# Tuning a minibinder against a Clostridium replication-relaxation protein

The target is a Clostridium replication-relaxation protein, or possibly one domain of it: MCAMVLMPRDKKIMKYIEEFKGVTISQCAKMFYQKSSLDNALYQARLRLKKLYDHKYIKRYKDVNTGKLVYTKGKKISTHQLYLMNVYAEIIRLGGEIIEFIKEPSFDTDKGERRGDGLIEFTIDEGQNLKSWHSLLIEVDKDHETDIRKMHYIFNSHILQKKYEKYQIDEQEIFPQVLIIKPYIPDKPYYTNDFKITYLDYTLNRFASSVLA

The starting design is a 63-residue minibinder: MAELLRDRPEPWTTDDGERFVAPETTPDGEEALLVVTLPEDLRDLSEAELAEIVRREFRVKLN

Predicted starting complex, target first:
């Protein structure tokens, strides 16, 4: 007989894998080991995921594009999806609470149907019983660049402004911040007065200073 | 794996018969699960029989 004690954190990890199809060591550390330094969180996450794998609760594979271990229920996750979920994990690492996450949101615009890569609504605890509210329309540029005209089509559809009308102050329309994740931050980032655009590389090292500032 | 995520107050055997699961409380007061992988010769035992064997085998380790 072989035994393992499944802790509440283990159940949270497995529930995440069930819902989102997999997790990297870094994502697990950021979401479930927040009380530790990042180095210690990575160490703890690595050991715990391996134990869950060794006891056959989860499976794993190495992502060929990033070289990182991905713990799953059995199916592989695209590298594109892994980069998208890095944003999810970074929000939680920073003390965020996810209100809603929609993969591949679809918008019926005047120019036809358009899809984003992700739409995430969350709050950040600012301390003193205050929370800030945020929404991100996320694009992950891996093999092709996002056509920025798509964001203008979505903006002009007013679908997202209507979705968030309950959060308006003084009838000012709300549109999410557009977050574009790229291999490199461009030298000439696009600018418009219609909505905020933020560019980050895959590390997300500037997420707090660029997105949440 | 979904089976392990449901709240159950009493011990049970998983649907595939491979594991026996018992709710436990950690020293910190958190709810946990003792999950025992059963050798093939124990998979036909009742949950009551398995609970007795597991309690005897692991009671020191669960403190």
């Amino acid at each position: 007989m072989c035994a393992m004690v499944l802790m509440p954190r283990d159940k949270k990890i497995m529930k995440y894998i069930e819902e989102f199809k997999g997790v990297t060591i870094s994502q697990c550390a950021k979401m479930f080991y927040q009380k530790s330094s990042l180095d210690n969180a990575l160490y703890q996450a690595r050991l715990r995921l391996k134990k869950l794998y060794d006891h056959k609760y989860i499976k794993r594979y190495k992502d060929v594009n990033t070289g990182k271990l991905v713990y799953t229920k059995g199916k592989k996750i695209s590298t594109h999806q892994l980069y998208l979920m890095n944003v999810y994990a970074e929000i939680i690492r920073l003390g965020g609470e996810i209100i809603e996450f929609i993969k591949e949101p679809s918008f019926d615009t005047d120019k036809g149907e358009r899809r984003g890569d992700g739409l995430i609504e969350f709050t950040i605890d600012e301390g003193q019983n205050l929370k800030s509210w945020h929404s991100l329309l996320i694009e992950v540029d891996k093999d092709h660049e996002t056509d920025i005209r798509k964001m203008h089509y979505i903006f002009n559809s007013h679908i997202l402004q209507k979705k968030y009308e309950k959060y308006q102050i003084d009838e000012q329309e709300i549109f999410p911040q557009v977050l574009i994740i790229k291999p490199y931050i461009p030298d000439k980032p696009y600018y418009t007065n219609d909505f905020k655009i933020t560019y980050l590389d895959y590390t997300l090292n500037r997420f707090a200073s660029s997105v949440l500032a | 794996m979904a089976e392990l995520l449901r709240d159950r107050p009493e011990p049970w055997t998983t649907d595939d018969g491979e594991r026996f699961v018992a709710p436990e409380t950690t020293p910190d007061g958190e709810e946990a699960l003792l999950v025992v992988t059963l050798p093939e010769d124990l998979r036909d035992l009742s949950e009551a029989e398995l609970a007795e064997i597991v309690r005897r085998e692991f009671r020191v380790k669960l403190n």

The site centres on the target's N-terminal strand, C2 to L6. The binder's second strand pairs with it through backbone hydrogen bonds from L33, V35 and T37 to target L6, M4 and C2, respectively. Around this pairing, binder side chains meet the target's loop residues M1, M7 and Y57 and a helix carrying P8, K11, M14 and K15.

All structures and shifts in binding here are predictions, not measurements. Each mutant is built on and compared with the template, meaning the best design so far.

## The paired strand and its flanks

L34R, in the binder's second strand, ranks worse than the template. The leucine only grazes target A3, M4 and V5, and the arginine mutant cannot be placed reliably on the target. A charged group is probably a poor match for that nonpolar stretch.

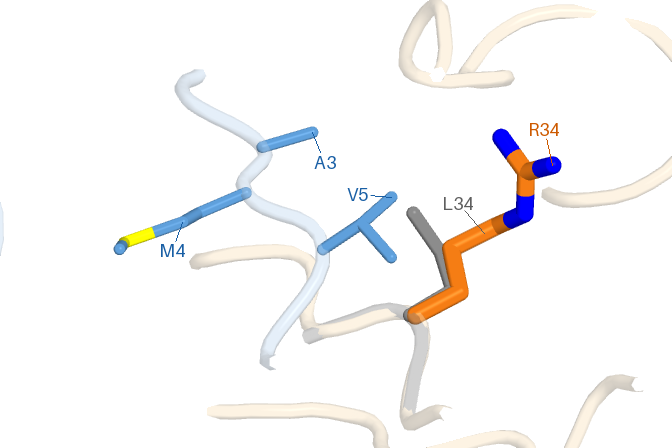
L34R beside target A3, M4 and V5, with the old side chain in gray, the new one in orange and target residues in blue. Each close-up shows one of several predicted models, with close polar atoms joined by dashes; a bond that most other predictions lack is treated as absent in the text.

Combining L4R in the binder's opening loop with R19W in its first strand gives a poorer predicted binder. Both original residues rest against target Y57, and R19 also hydrogen-bonds to the backbone of target H55. The mutant has no dependable bound structure. The packing around Y57 may be disturbed, but neither change can be singled out.

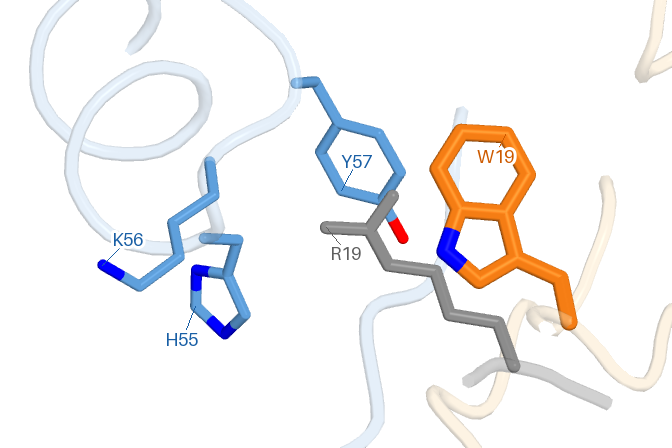
R19W with target H55, K56 and Y57.

## Around target M1 and along the strand

L42V leaves predicted affinity about the same. This binder loop leucine lies against target M1, whereas the shorter valine makes no lasting contact, and binder E57 loses touch with that methionine too. Those contacts appear dispensable, but with no gain the template keeps L42.

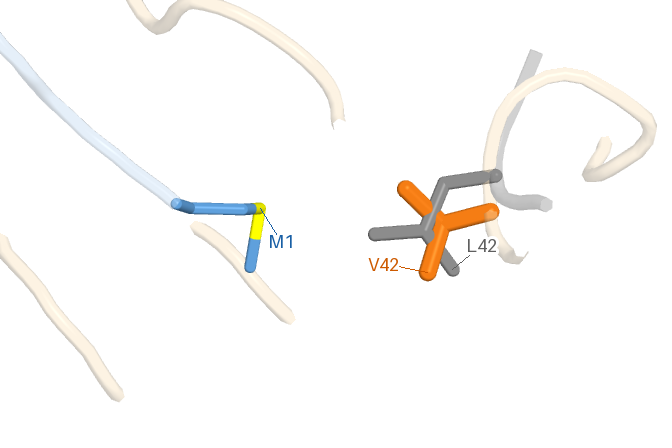
L42V near target M1.

L38R, in the same loop, is predicted to bind worse. The leucine just brushes target M1, and the arginine finds no steady partner. Binder L33 gains packing with target L6, and binder V36 with target A3, but binder L42, I53 and E57 all let go of target M1. L38 may therefore help shape the surface that receives this methionine.

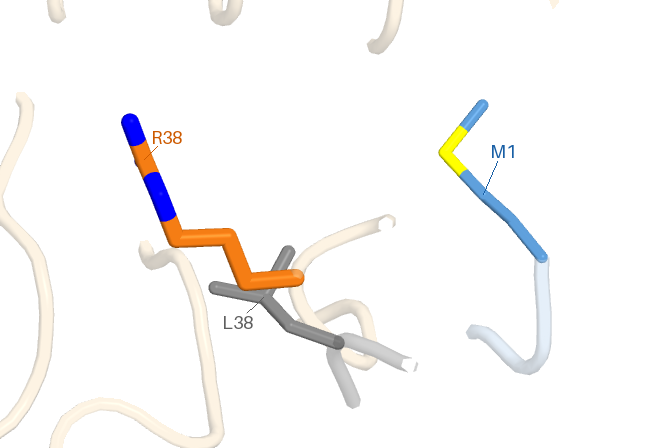
L38R near target M1.

With V35L, predicted affinity decreases. Binder V35 sits in the middle of the strand pairing, bonded to the backbone of target M4 with its side chain against target L6 and Y57. The mutant's placement is uncertain. Leucine is longer and lacks the beta-branching that favors strands, and either difference could matter.

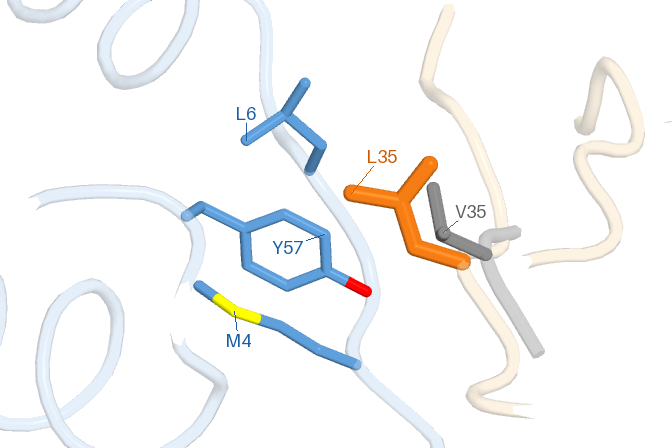
V35L among target M4, L6 and Y57.

L38E ranks far worse. The original leucine has only a glancing contact with target M1, yet with glutamate no convincing complex emerges. Since both charges do poorly here, the likely problem is the loss of a hydrophobic residue that supports the binder's loop.

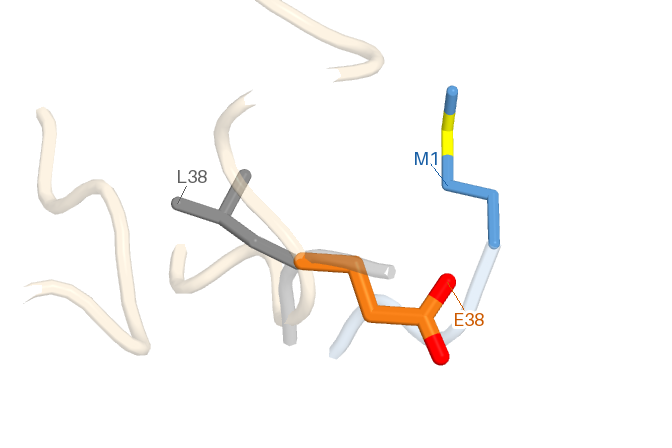
L38E beside target M1.

The mutant carrying T26D, V35I and E49A is expected to be a weaker binder. In the template, first-strand T26 touches target M7, V35 meets target L6 and Y57, and helical E49 has no regular target contact. No trustworthy arrangement is found for the mutant. A charge beside M7 or extra bulk at binder position 35 could be responsible, but the effects cannot be separated.

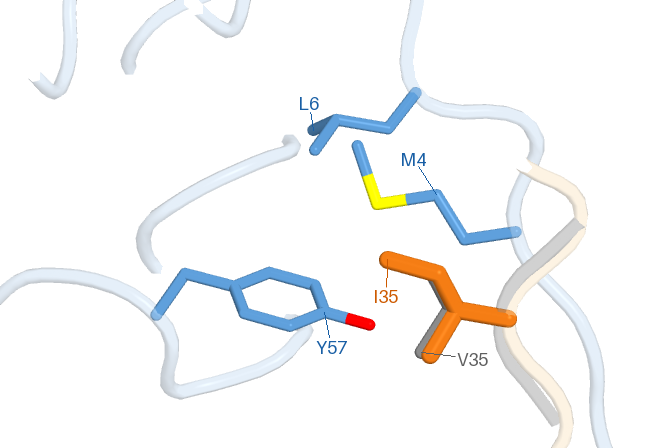
V35I with target M4, L6 and Y57.

L33Y together with L38I ranks worse. On the binder's second strand, tyrosine keeps the leucine's backbone bond to target L6 and its packing against target K11, while I38 gives up the faint contact with target M1. Binder D7 gains a salt bridge to target K11, but binder L42 and E57 part from target M1. That loss resembles L38R and casts suspicion on L38I, without isolating it.

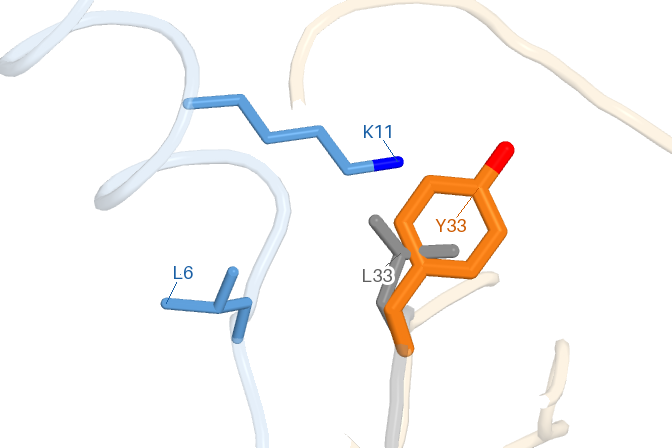
L33Y beside target L6 and K11.

V35W is a much poorer predicted binder. Valine fits against target L6 and Y57, whereas the tryptophan mutant has no well-defined binding mode. The large indole probably cannot fit there while the backbones stay paired.

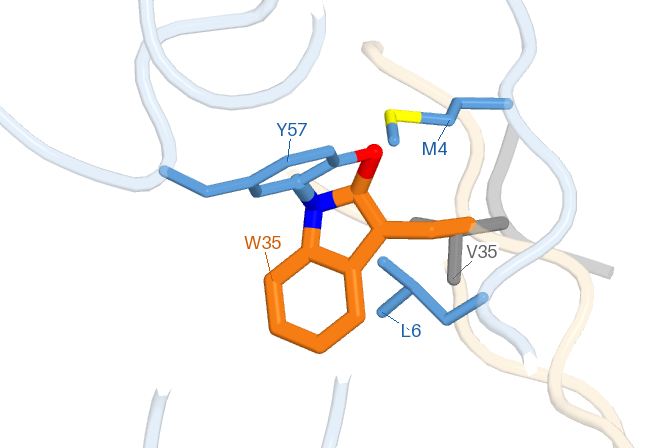
V35W among target M4, L6 and Y57.

L34F is predicted to bind better and becomes the template. Where leucine only skims the target strand, phenylalanine packs against target A3 and V5. Side chains alternate sides along a strand, so these residues form one nonpolar patch, which the larger ring seems to cover more fully.

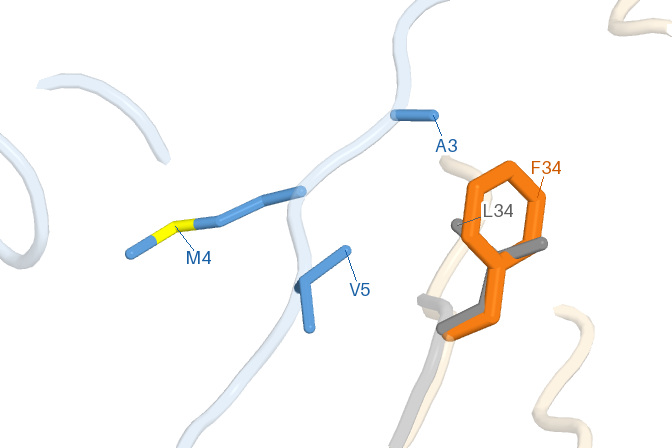
L34F alongside target A3, M4 and V5.

## Around target V5, K11 and Y57

Predicted affinity decreases sharply with R19A, E31D and L33V. In the template, R19 bonds to the backbone of target H55 and K56 and leans on Y57. On the binder's second strand, E31 lightly touches target P8 and K11, and L33 packs against that lysine. The mutant's bound position is unresolved. Every change shortens a side chain, so several supports may disappear at once.

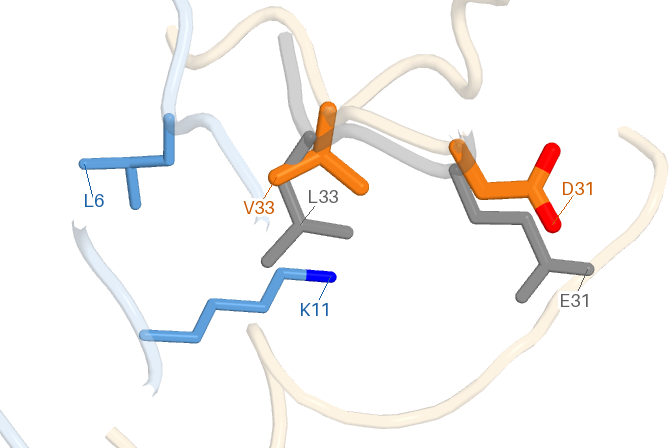
L33V and E31D with target L6 and K11.

R6E with E24I ranks better, and both changes are carried forward. In the binder's first strand, E24 hardly reaches target V5, while isoleucine packs against it, adding nonpolar cover to the patch F34 occupies. In the opening loop, R6 has no steady target contact, whereas E6 brushes target K11, swapping a like charge for an opposite one. Binder L4 also gains contact with target L6. Either change, or both, could explain the improvement.

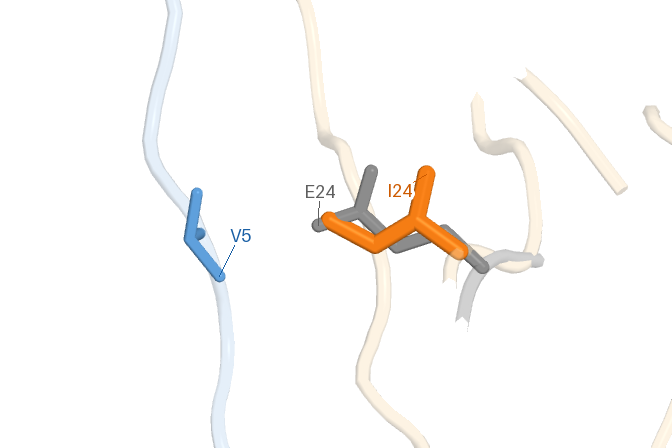
E24I next to target V5.

L33Y alone ranks about level with the template, which keeps its leucine. Tyrosine preserves the backbone bond to target L6 and the packing with target K11. Binder E6 gains a backbone hydrogen bond with that lysine while binder L4 loses target L6, perhaps an even trade.

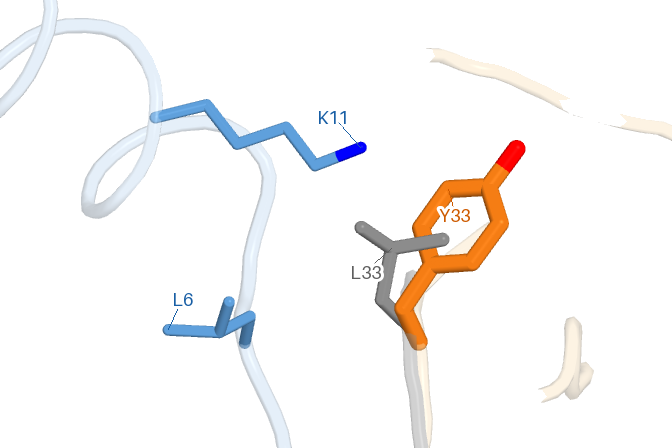
L33Y with target L6 and K11.

L33R is expected to be a weaker binder. The backbone bond to target L6 survives, but packing against target K11 gives way to a positive charge close to the lysine's own. Leucine and tyrosine can both lie along a lysine's hydrocarbon stem, whereas arginine is probably repelled by its tip.

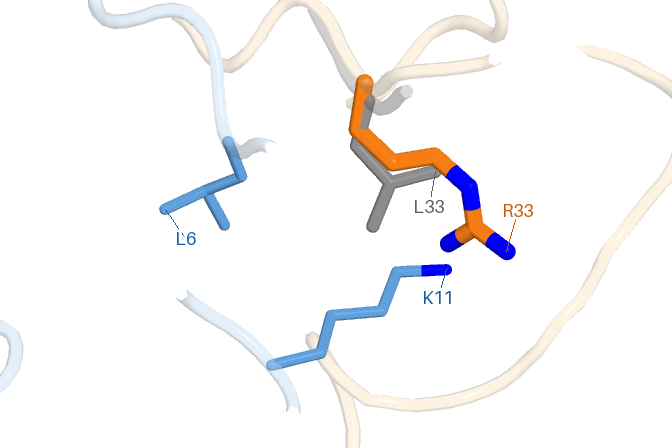
L33R beside target L6 and K11.

With R19L, L33Y and R59G, predicted affinity increases, and all three enter the template. Binder L19 still packs against target Y57, though the arginine's bonds to the backbone of target H55 and K56 are gone. Binder Y33 retains the leucine's contacts, and loop position 59 makes no steady target contact before or after. Target K11 gains a backbone hydrogen bond with binder E6 and loses contact with binder L5. L33Y alone is neutral, which points to the other changes or the combination, but the contacts do not explain the gain.

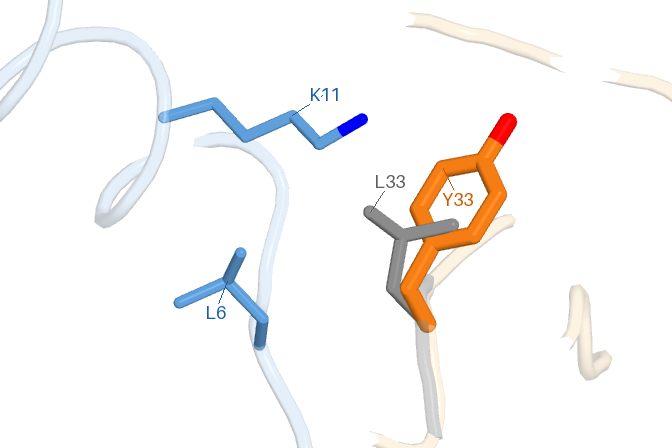
L33Y shown with target L6 and K11.

L4Y paired with E30W is predicted to bind far worse, so the template stands. In the opening loop, tyrosine keeps the leucine's contacts with target M14 and Y57 and adds target L6. On the second strand, tryptophan keeps the glutamate's contact with target M7 but loses P8. Binder M1 gains packing with target K15, and binder A2 and L5 gain backbone hydrogen bonds with target E18 and K11, respectively. Binder L19, however, leaves target Y57. The bulky rings may displace useful packing, and the new contacts evidently do not compensate.

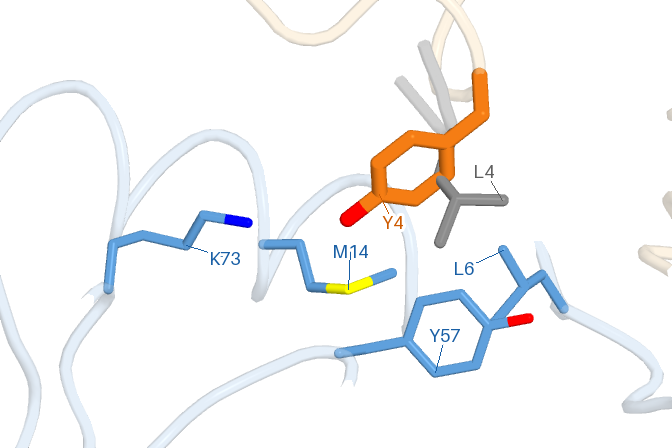
L4Y among target L6, M14, Y57 and K73.

## The interface as a whole

The best design carries R6E, R19L, E24I, L33Y, L34F and R59G. It ranks far better than the start, and its interface is modelled with confidence.

Its sequence is: MAELLEDRPEPWTTDDGELFVAPITTPDGEEAYFVVTLPEDLRDLSEAELAEIVRREFGVKLN

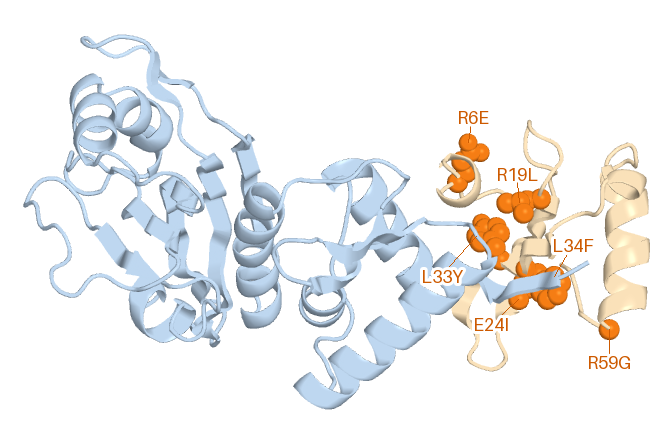
The whole final complex, with the target in pale blue, the binder in pale orange and side chains that differ from the start as orange spheres.

The predictions favor a binder strand that pairs with target C2, M4 and L6 through positions 37, 35 and 33, with nonpolar side chains sized to their surroundings. Phenylalanine at 34, over target A3 and V5, is the only improvement traced to a single change. Its neighbor at 35 faces target L6 and Y57 and does best as a compact valine. Position 33 accepts leucine or tyrosine against target K11.

Around that core, the favored design has isoleucine at 24 on target V5, leucines at 4 and 19 on target Y57, and acidic residues at 6 and 7 near target K11, though their separate contributions are unknown. Near target M1, it keeps leucine at 38, while 42 tolerates valine.

The predictions argue against arginine at binder position 33 or 34, either charge at 38, a larger side chain at 35, and bulky aromatics at 4 and 30 together.